Mutations at a nanobody interface with GlmU

An arginine in a surface loop was the most distinctive residue of this site, a long, charged side chain amid small residues such as valine, threonine and serine. It belonged to the target, GlmU from Actinomycetota, the bifunctional UDP-N-acetylglucosamine diphosphorylase/glucosamine-1-phosphate N-acetyltransferase. The binder was a nanobody of 126 residues.

Target sequence: MNDRWQLALAERELRARINKQWLANGVTMVDPRQTFIDVTVQIGKDVTLLPGTILQGATVIGDNCEIGPNTRLIDTVVGSGSHVESTVARTSTIGKNAHVGPFANLEPRSSVADNAITSSFYDGQQ

Starting nanobody: EVQLVESGGGLVQAGGSLRLFCAASGFDLKFYTIAWLRQAPGKRREWVADIMTPVSTEYADSVKDRFTISRDNAKNTVSLQMNSLKPEDTAIYFCARGKQTNSKGKPTPDEYYDYWGQGTQVTVSS

Computed backbone of the complex, before any changes:
């Protein structure tokens, strides 16, 4: 028996349950099979999650955000009304109505201002 | 209206403990960095600790391992548990809200924060 294979199957079932709950609560997912949300994540109202979005740990998404595609947020806070595209962010804060990415990298403890529009390949550092 | 109100200060003997509270109103503090700073008589205000996300806390070297910052999102408060207090911890303690800026590097007290509480006095007797 392959314990890693069995773990992957269990994670798939958990993901389906988590995503179903968020969809019922008004989160839009373009492709739920490509949307990965940890049980610890909080998501606001009217959020849209595009394919390849991974939300992990203590991540908090404010209302009316669009996250993705291909975006990984780990222990990161996103203010309301923000758009985060093709971005990896770790232990960071993104303000309200911000447009982050594509291809942004936010290292731990970096921040993006309210209403900021980052350039492509933005590199936020502590 | 954004407000921060500190409480919990007082007189305590060296080696004792005290817990400070910062009550936030007018905003949802889970989307913001909240910091504690202090100002001893005749000295410049210094940063003590901050909490950027539930898992991202940092402390000044002088208080590391003695102070713990935490956040209660349901009550919209941040607290600072201060243990093993020393006379040099005597100061007015302020809570402050971090600006959402594209700032890199260490926080500077006056330019990094947009809202401040009025402060609470902590006095540690020998």
């Amino acid at each position: 028996m392959n314990d890693r294979w069995q773990l992957a199957l269990a994670e798939r079932e958990l993901r389906a349950r988590i995503n179903k709950q968020w969809l019922a609560n008004g989160v839009t997912m373009v492709d739920p099979r490509q949307t990965f949300i940890d049980v610890t994540v909080q998501i606001g109202k009217d959020v849209t999650l595009l394919p390849g979005t991974i939300l992990q740990g203590a991540t908090v998404i404010g209302d009316n955000c669009e996250i993705g595609p291909n975006t990984r947020l780990i222990d990161t806070v996103v203010g309301s009304g923000s758009h985060v595209e093709s971005t990896v962010a770790r232990t960071s804060t993104i303000g309200k109505n911000a447009h982050v990415g594509p291809f942004a990298n936010l290292e731990p403890r970096s921040s993006v201002a309210d209403n900021a529009i980052t350039s492509s390949f933005y590199d936020g550092q502590q | 209206e954004v407000q921060l109100v500190e409480s919990g200060g007082g007189l305590v003997q060296a080696g004792g403990s005290l817990r400070l509270f910062c009550a936030a109103s007018g905003f949802d503090l889970k989307f913001y960095t909240i910091a504690w700073l202090r100002q001893a008589p005749g000295k410049r205000r210094e940063w003590v600790a901050d909490i950027m996300t539930p898992v991202s806390t940092e402390y000044a070297d002088s208080v590391k391992d003695r102070f713990t910052i935490s956040r209660d999102n349901a009550k919209n408060t941040v607290s600072l548990q201060m243990n093993s207090l020393k006379p040099e911890d005597t100061a007015i303690y302020f809570c402050a809200r971090g600006k959402q800026t594209n700032s890199k590097g260490k926080p500077t007290p006056d330019e990094y924060y947009d809202y401040w509480g009025q402060g609470t006095q902590v006095t540690v007797s020998s």

Numbering runs sequentially along each chain and follows no antibody scheme. All structures and mutation effects came from computation, with nothing measured by experiment.

At the start, that arginine, target R109, was met by the binder's CDR2, forming salt bridges with D50 and E58 and a hydrogen bond with S56. In CDR1, F31 lay on target V60, G62, V77 and V78, while K30 hydrogen-bonded to target Q42. CDR3 ran past target S111, A113 and D114.

1. For S103→G with G105→P, predicted binding to the target was higher than for the starting design. In CDR3, S103 had only grazed target S111, whereas glycine hydrogen-bonded to it, backbone to backbone. Position 105, previously without a lasting contact, now brushed target R109. Binder K104 moved from target Q125 to S110, and binder M52 reached target S111. Glycine may have let the main chain approach while proline stiffened the loop, but neither was tried alone. Both were carried forward.

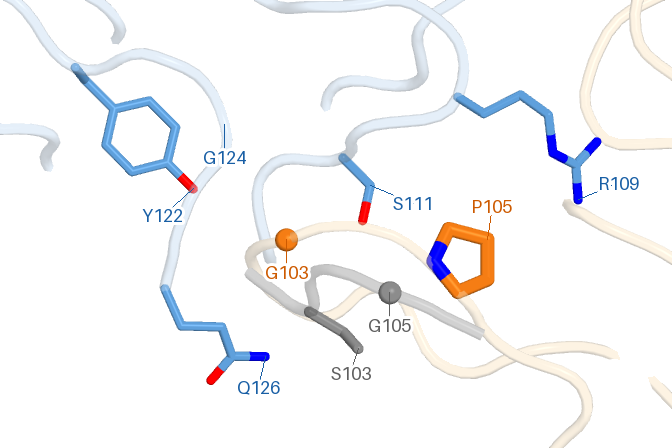
S103→G and G105→P near target R109, S111 and Y122, with old side chains in gray, new ones in orange and target residues in blue. In every panel, a dashed line is a polar contact in that particular model; the discussion ignores those that don't recur across predictions.

2. The binder with S56→R and G103→R was a far weaker predicted hit than the running best. S56 had hydrogen-bonded to target R109, and G103 to target S111, but the variant could not be placed reliably on the target. Charge repulsion near R109 and crowding near S111 were both plausible causes. Neither mutation was kept.

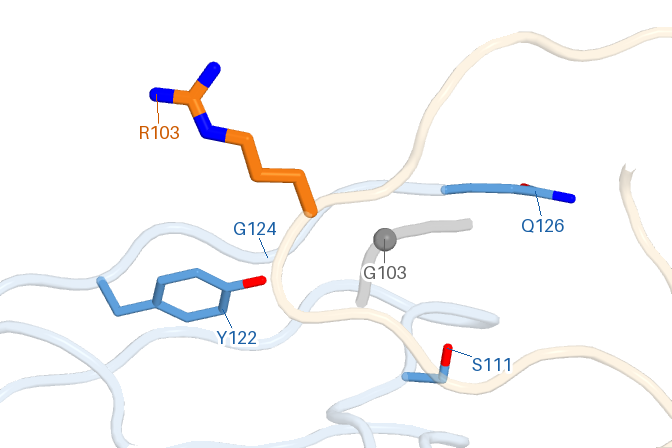
G103→R with target S111, Y122, G124 and Q126.

3. Against the running best, Q100→L with T101→V was predicted to make the nanobody a better binder. In CDR3, Q100 had rested on target D114, and leucine settled on target T93 instead, where the threonine's methyl group may have suited a nonpolar partner. Position 101 kept its backbone hydrogen bond to target S111, which required no hydroxyl on the binder side. Elsewhere, binder S56 added a backbone hydrogen bond to target R109, and binder M52 left target S111. The pair shared the credit and joined the running best.

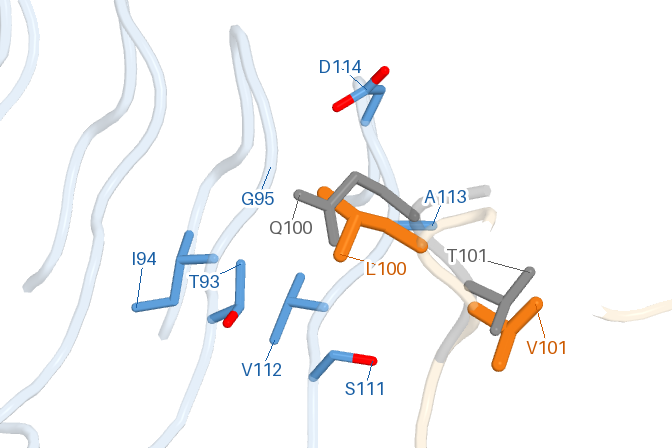
Q100→L and T101→V with target T93, S111 and D114.

4. K30→I with P54→V hurt predicted binding to the target. Isoleucine stayed against target V60 but could not make lysine's hydrogen bond to target Q42. In CDR2, valine touched target A58 as proline had. Binder F31 also lost contact with target V60 and G62, suggesting that the disturbance spread to the aromatic ring. The pair was dropped.

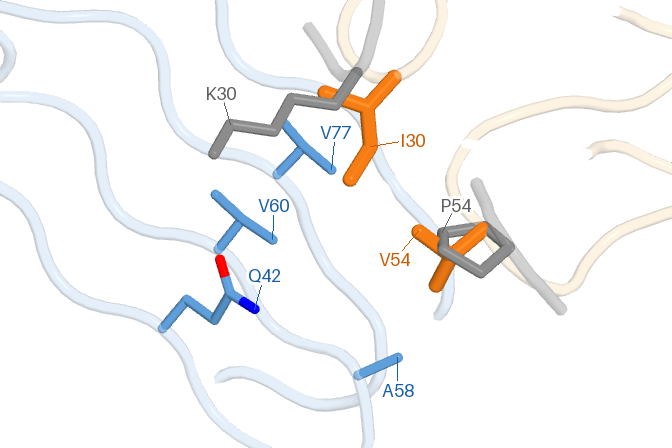
K30→I and P54→V with target Q42, A58, V60 and V77.

5. Judged against the running best, K30→I with V55→A conferred diminished binding in the model. The hydrogen bond to target Q42 disappeared, and isoleucine only skimmed target V60 and V77. In CDR2, V55 had leaned on target D75, while the shorter alanine found no stable partner. A new contact between binder F31 and target G79 apparently did not compensate, and both mutations were discarded.

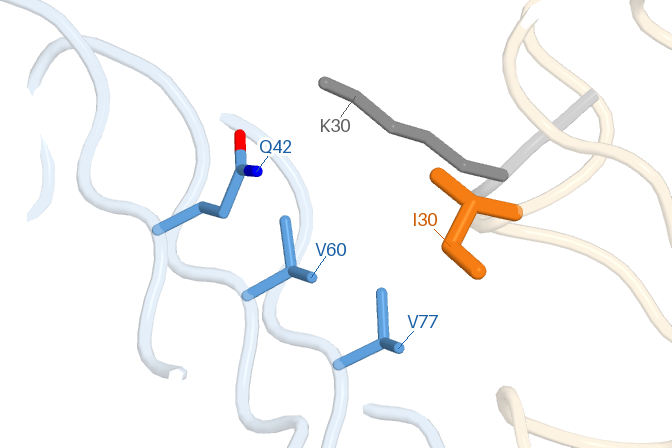
K30→I with target Q42, V60 and V77.

6. The T53→N variant's predicted grip on the target was looser than before. Both side chains lay against target V77 from CDR2, so the contacts did not explain the decline. Threonine's branched shape and methyl group may have fitted this nonpolar spot better than an amide did. T53 stayed.

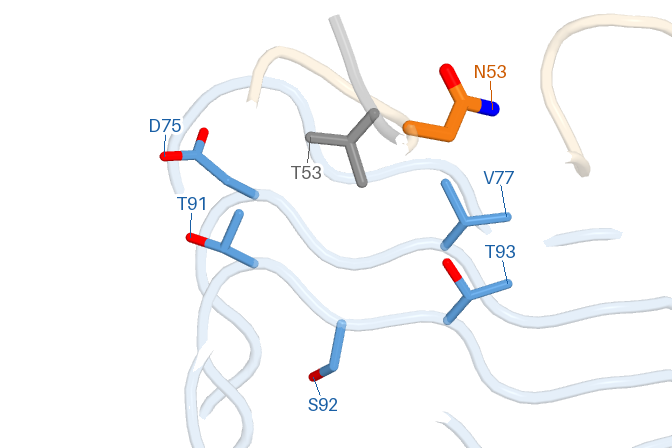
T53→N with target D75, V77 and T91.

7. For V55→A alone, computed binding was lower. This time alanine still reached target D75, but binder T53 came away from target V77 and binder S56 picked up target T91. Valine's extra bulk probably helped seat this stretch of CDR2, and its removal may also have contributed to the decline in trial 5. V55 was retained.

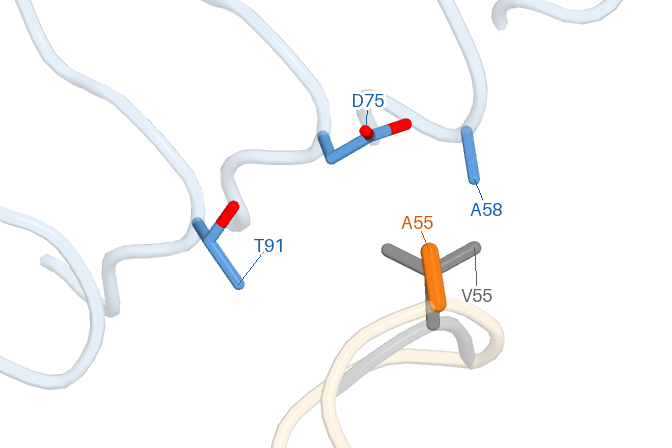
V55→A with target A58, D75 and T91.

8. The binder with E58→Y was modelled as a much weaker hit than the running best. Tyrosine still lay along target R109, but a neutral ring could not replace glutamate's salt bridge. Binder S56 lost its hydrogen bonding to the same arginine as well. In this background, the polar network around R109 appeared to depend on the glutamate, and the running best was unchanged.

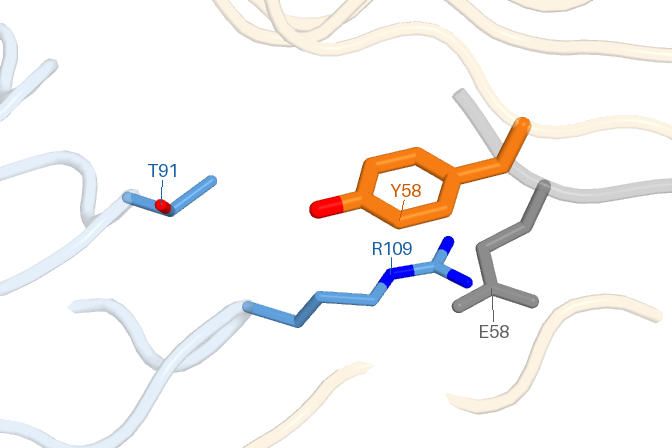
E58→Y with target T91 and R109.

9. Against the running best, M52→L, E58→Y and P109→L together were predicted to yield a better binder. M52 had touched target S92, T93 and R109; leucine kept S92 and turned toward target V77. Y58 again gave up the salt bridge, but now lay against target T91 as well as R109. The binder's own residue 109, in CDR3, had no persistent target contact before or after. Binder F31 gained target V78, and binder T53 shifted from target V77 to A58, from which binder P54 drew back. Binder S56 lost its backbone hydrogen bond to the arginine. Since tyrosine alone had been so costly, one or both leucines evidently offset it or changed its setting, perhaps by repacking CDR2. All three were carried forward.

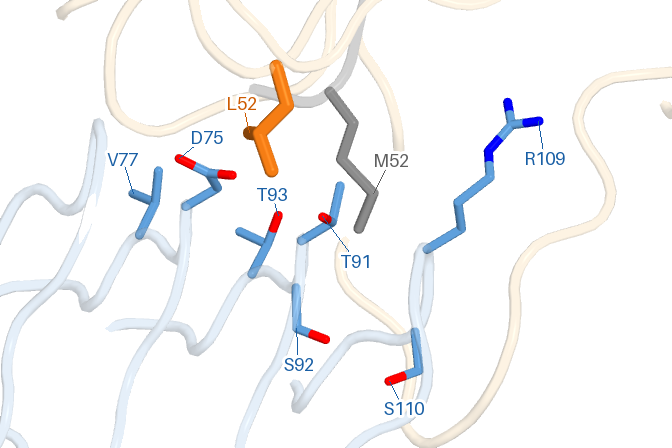
M52→L with target V77, S92, T93 and R109.

10. S56→V with G103→I hurt predicted binding badly. Valine sat more fully on target D75 and T91 than serine had. Isoleucine reached target Q126 but lost glycine's backbone hydrogen bonds to target S111 and Y122. Binder N102 gained a backbone hydrogen bond to Y122, while binder Y58 left T91. A bulky residue at 103 probably held the backbones apart, which would also fit trial 2, although position 56 changed on both occasions. Neither mutation was adopted.

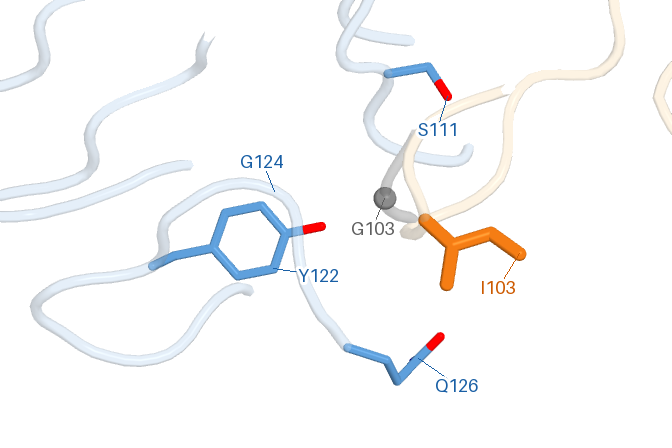
G103→I with target S111, Y122, G124 and Q126.

11. Judged against the running best, F31→S conferred greatly diminished predicted binding. The phenyl ring had covered target V60, G62, V77 and V78, and with serine no trustworthy bound arrangement emerged. A small polar side chain could hardly bury that nonpolar patch, so the ring was likely an anchor for the whole interface. F31 stayed.

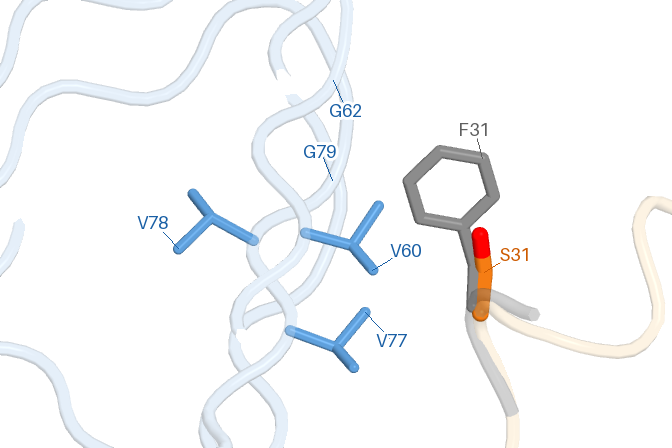
F31→S laid onto the earlier design's pose, with target V60, G62, V77 and V78.

12. The L100→F variant's modelled grip was looser than before. Phenylalanine kept leucine's contact with target T93 and spread onto target I94, G95 and A113. Binder L52 and P105 gained target T93 and S111 respectively, and binder V101 formed a backbone hydrogen bond with target V112, but binder F31 lost target V78. The mostly richer contacts did not readily explain the result, though the larger ring may have nudged F31 out of its best position. Leucine was kept.

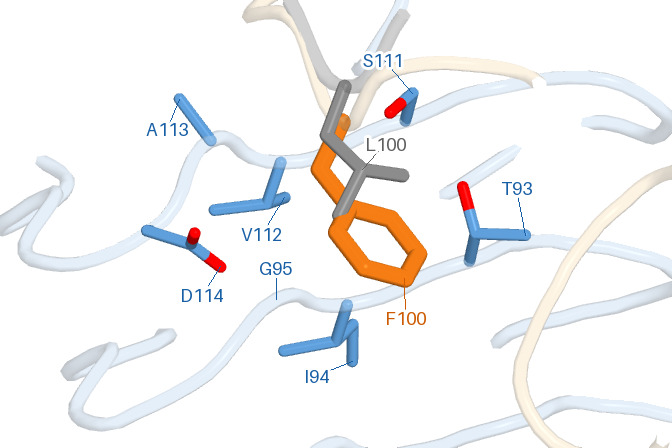
L100→F with target T93, I94, G95 and A113.

13. For N102→Y, predicted binding was far lower. In CDR3, asparagine had hydrogen-bonded to the backbone of target A113. Tyrosine gave that up to lie against target A116 and Y122, and binder P105 closed on target R109. The added surface seemed a poor substitute for a short, well-aimed polar bond, and N102 remained.

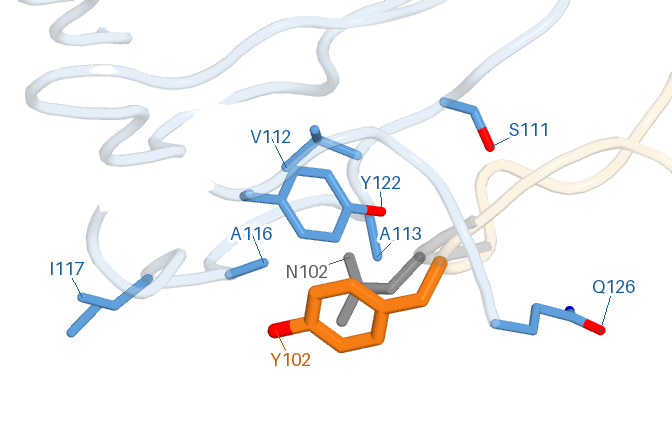
N102→Y with target A113, A116 and Y122.

14. The binder with K30→I and V101→T was a weaker computed hit than the running best. Isoleucine again held target V60 without bonding to target Q42. Threonine, the original residue at 101, preserved the backbone hydrogen bond to target S111, and binder P105 gained contact with target R109. The missing Q42 bond was the visible loss, but a cost from removing valine could not be excluded. Both mutations were set aside.

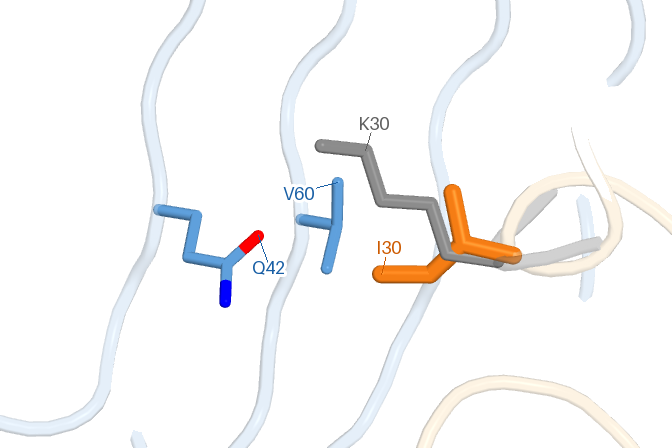
K30→I with target Q42 and V60.

15. Against the running best, T53→E was predicted to leave a much poorer binder. Threonine had been seated on target A58, whereas glutamate made only glancing contact with target A58, V60 and V77. Binder P105 again gained target R109. As with asparagine in trial 6, a longer, more polar side chain seemed ill suited here, and a negative charge near target D75 may have added to the penalty. T53 was retained.

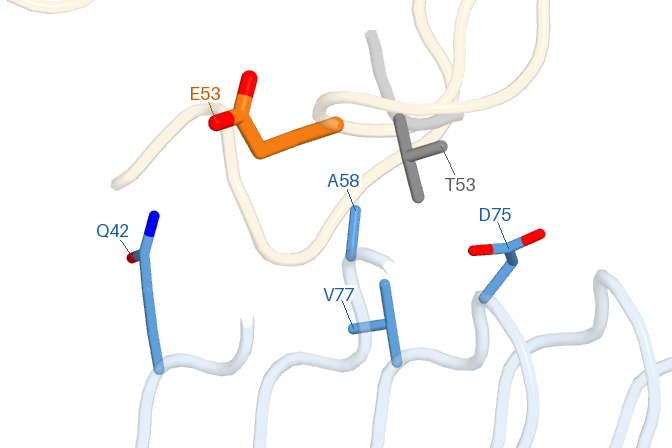
T53→E with target Q42, A58, D75 and V77.

16. G98→L helped predicted binding to the target. Neither residue, near the base of CDR3, made lasting contact with the target, and the only change elsewhere was that binder Y58 left target T91. The contacts therefore offered no explanation. Leucine may have supported the loop from within or restricted its flexibility. It was carried forward.

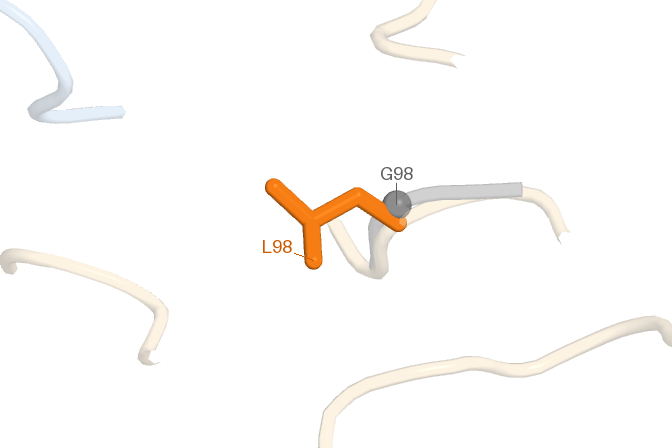
G98→L, with no target residue close enough to be drawn.

17. Judged against the running best, D28→K, K30→I and P54→V together conferred essentially no change in predicted binding. Position 28 in CDR1 stayed off the target, and position 54 still only brushed target A58. Isoleucine kept target V60 and lost the bond to target Q42, while binder V55 left target D75. K30→I with P54→V had been harmful in trial 4, so either the new lysine or the mutations adopted since may have absorbed the cost. The three were not kept.

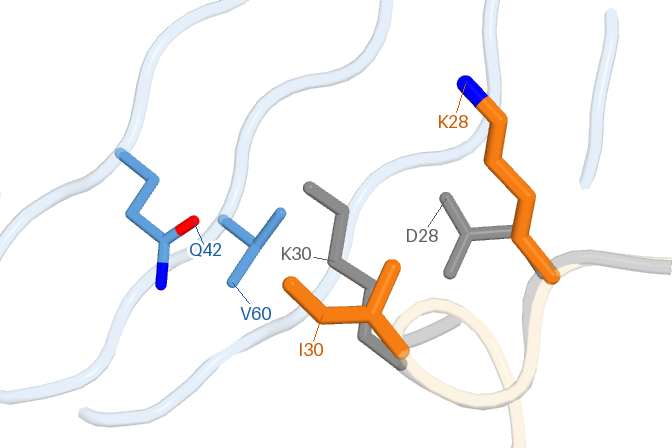
K30→I and D28→K with target Q42 and V60.

The best design overall came from trial 16 and carried M52→L, E58→Y, G98→L, Q100→L, T101→V, S103→G, G105→P and P109→L. It was predicted to bind far better than the start, and its interface was modelled with confidence.

Final nanobody: EVQLVESGGGLVQAGGSLRLFCAASGFDLKFYTIAWLRQAPGKRREWVADILTPVSTYYADSVKDRFTISRDNAKNTVSLQMNSLKPEDTAIYFCARLKLVNGKPKPTLDEYYDYWGQGTQVTVSS

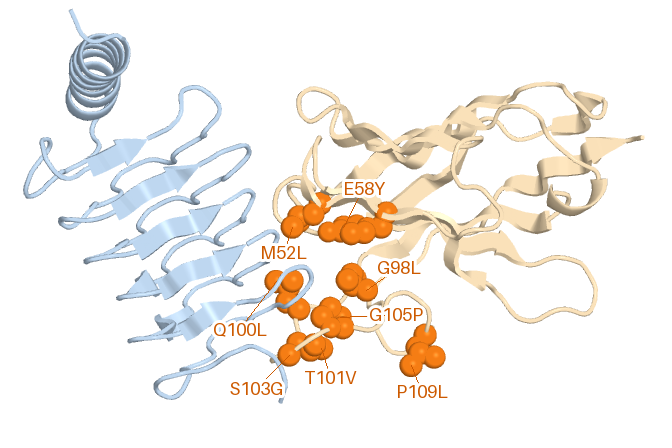
The whole final complex, with the target in pale blue, the binder in pale orange and side chains that differ from the start as orange spheres.

In CDR1, the predictions favored a large nonpolar ring, F31, over target V60, G62 and V78. Lysine at binder position 30, bonded to target Q42, was the safer choice, although isoleucine was never tried alone and was tolerated in one combination.

In CDR2, they favored branched, uncharged side chains: L52 on target V77, T53 on target A58 and V55 on target D75. Target R109 ended up held by a salt bridge from binder D50 and the ring of binder Y58, but that tyrosine was acceptable only when it arrived with M52→L and P109→L.

In CDR3, they favored a close main-chain fit, with V101 and G103 bonding through their backbones to target S111, and G103 also to target Y122. Around these, binder N102 offered a small amide to the backbone of target A113, binder L100 covered target T93, and binder K104 lay on target S110 and formed a salt bridge with target E107. Leucine at binder position 98 helped without a direct contact.

The predictions argued against shrinking binder residues 31 or 55, placing a longer polar or acidic residue at 53, putting aromatic rings at 100 or 102, and probably adding bulk at 103. Extra contact surface tended to be a poor trade when it displaced the hydrogen bonds along CDR3 or disturbed the ring of F31.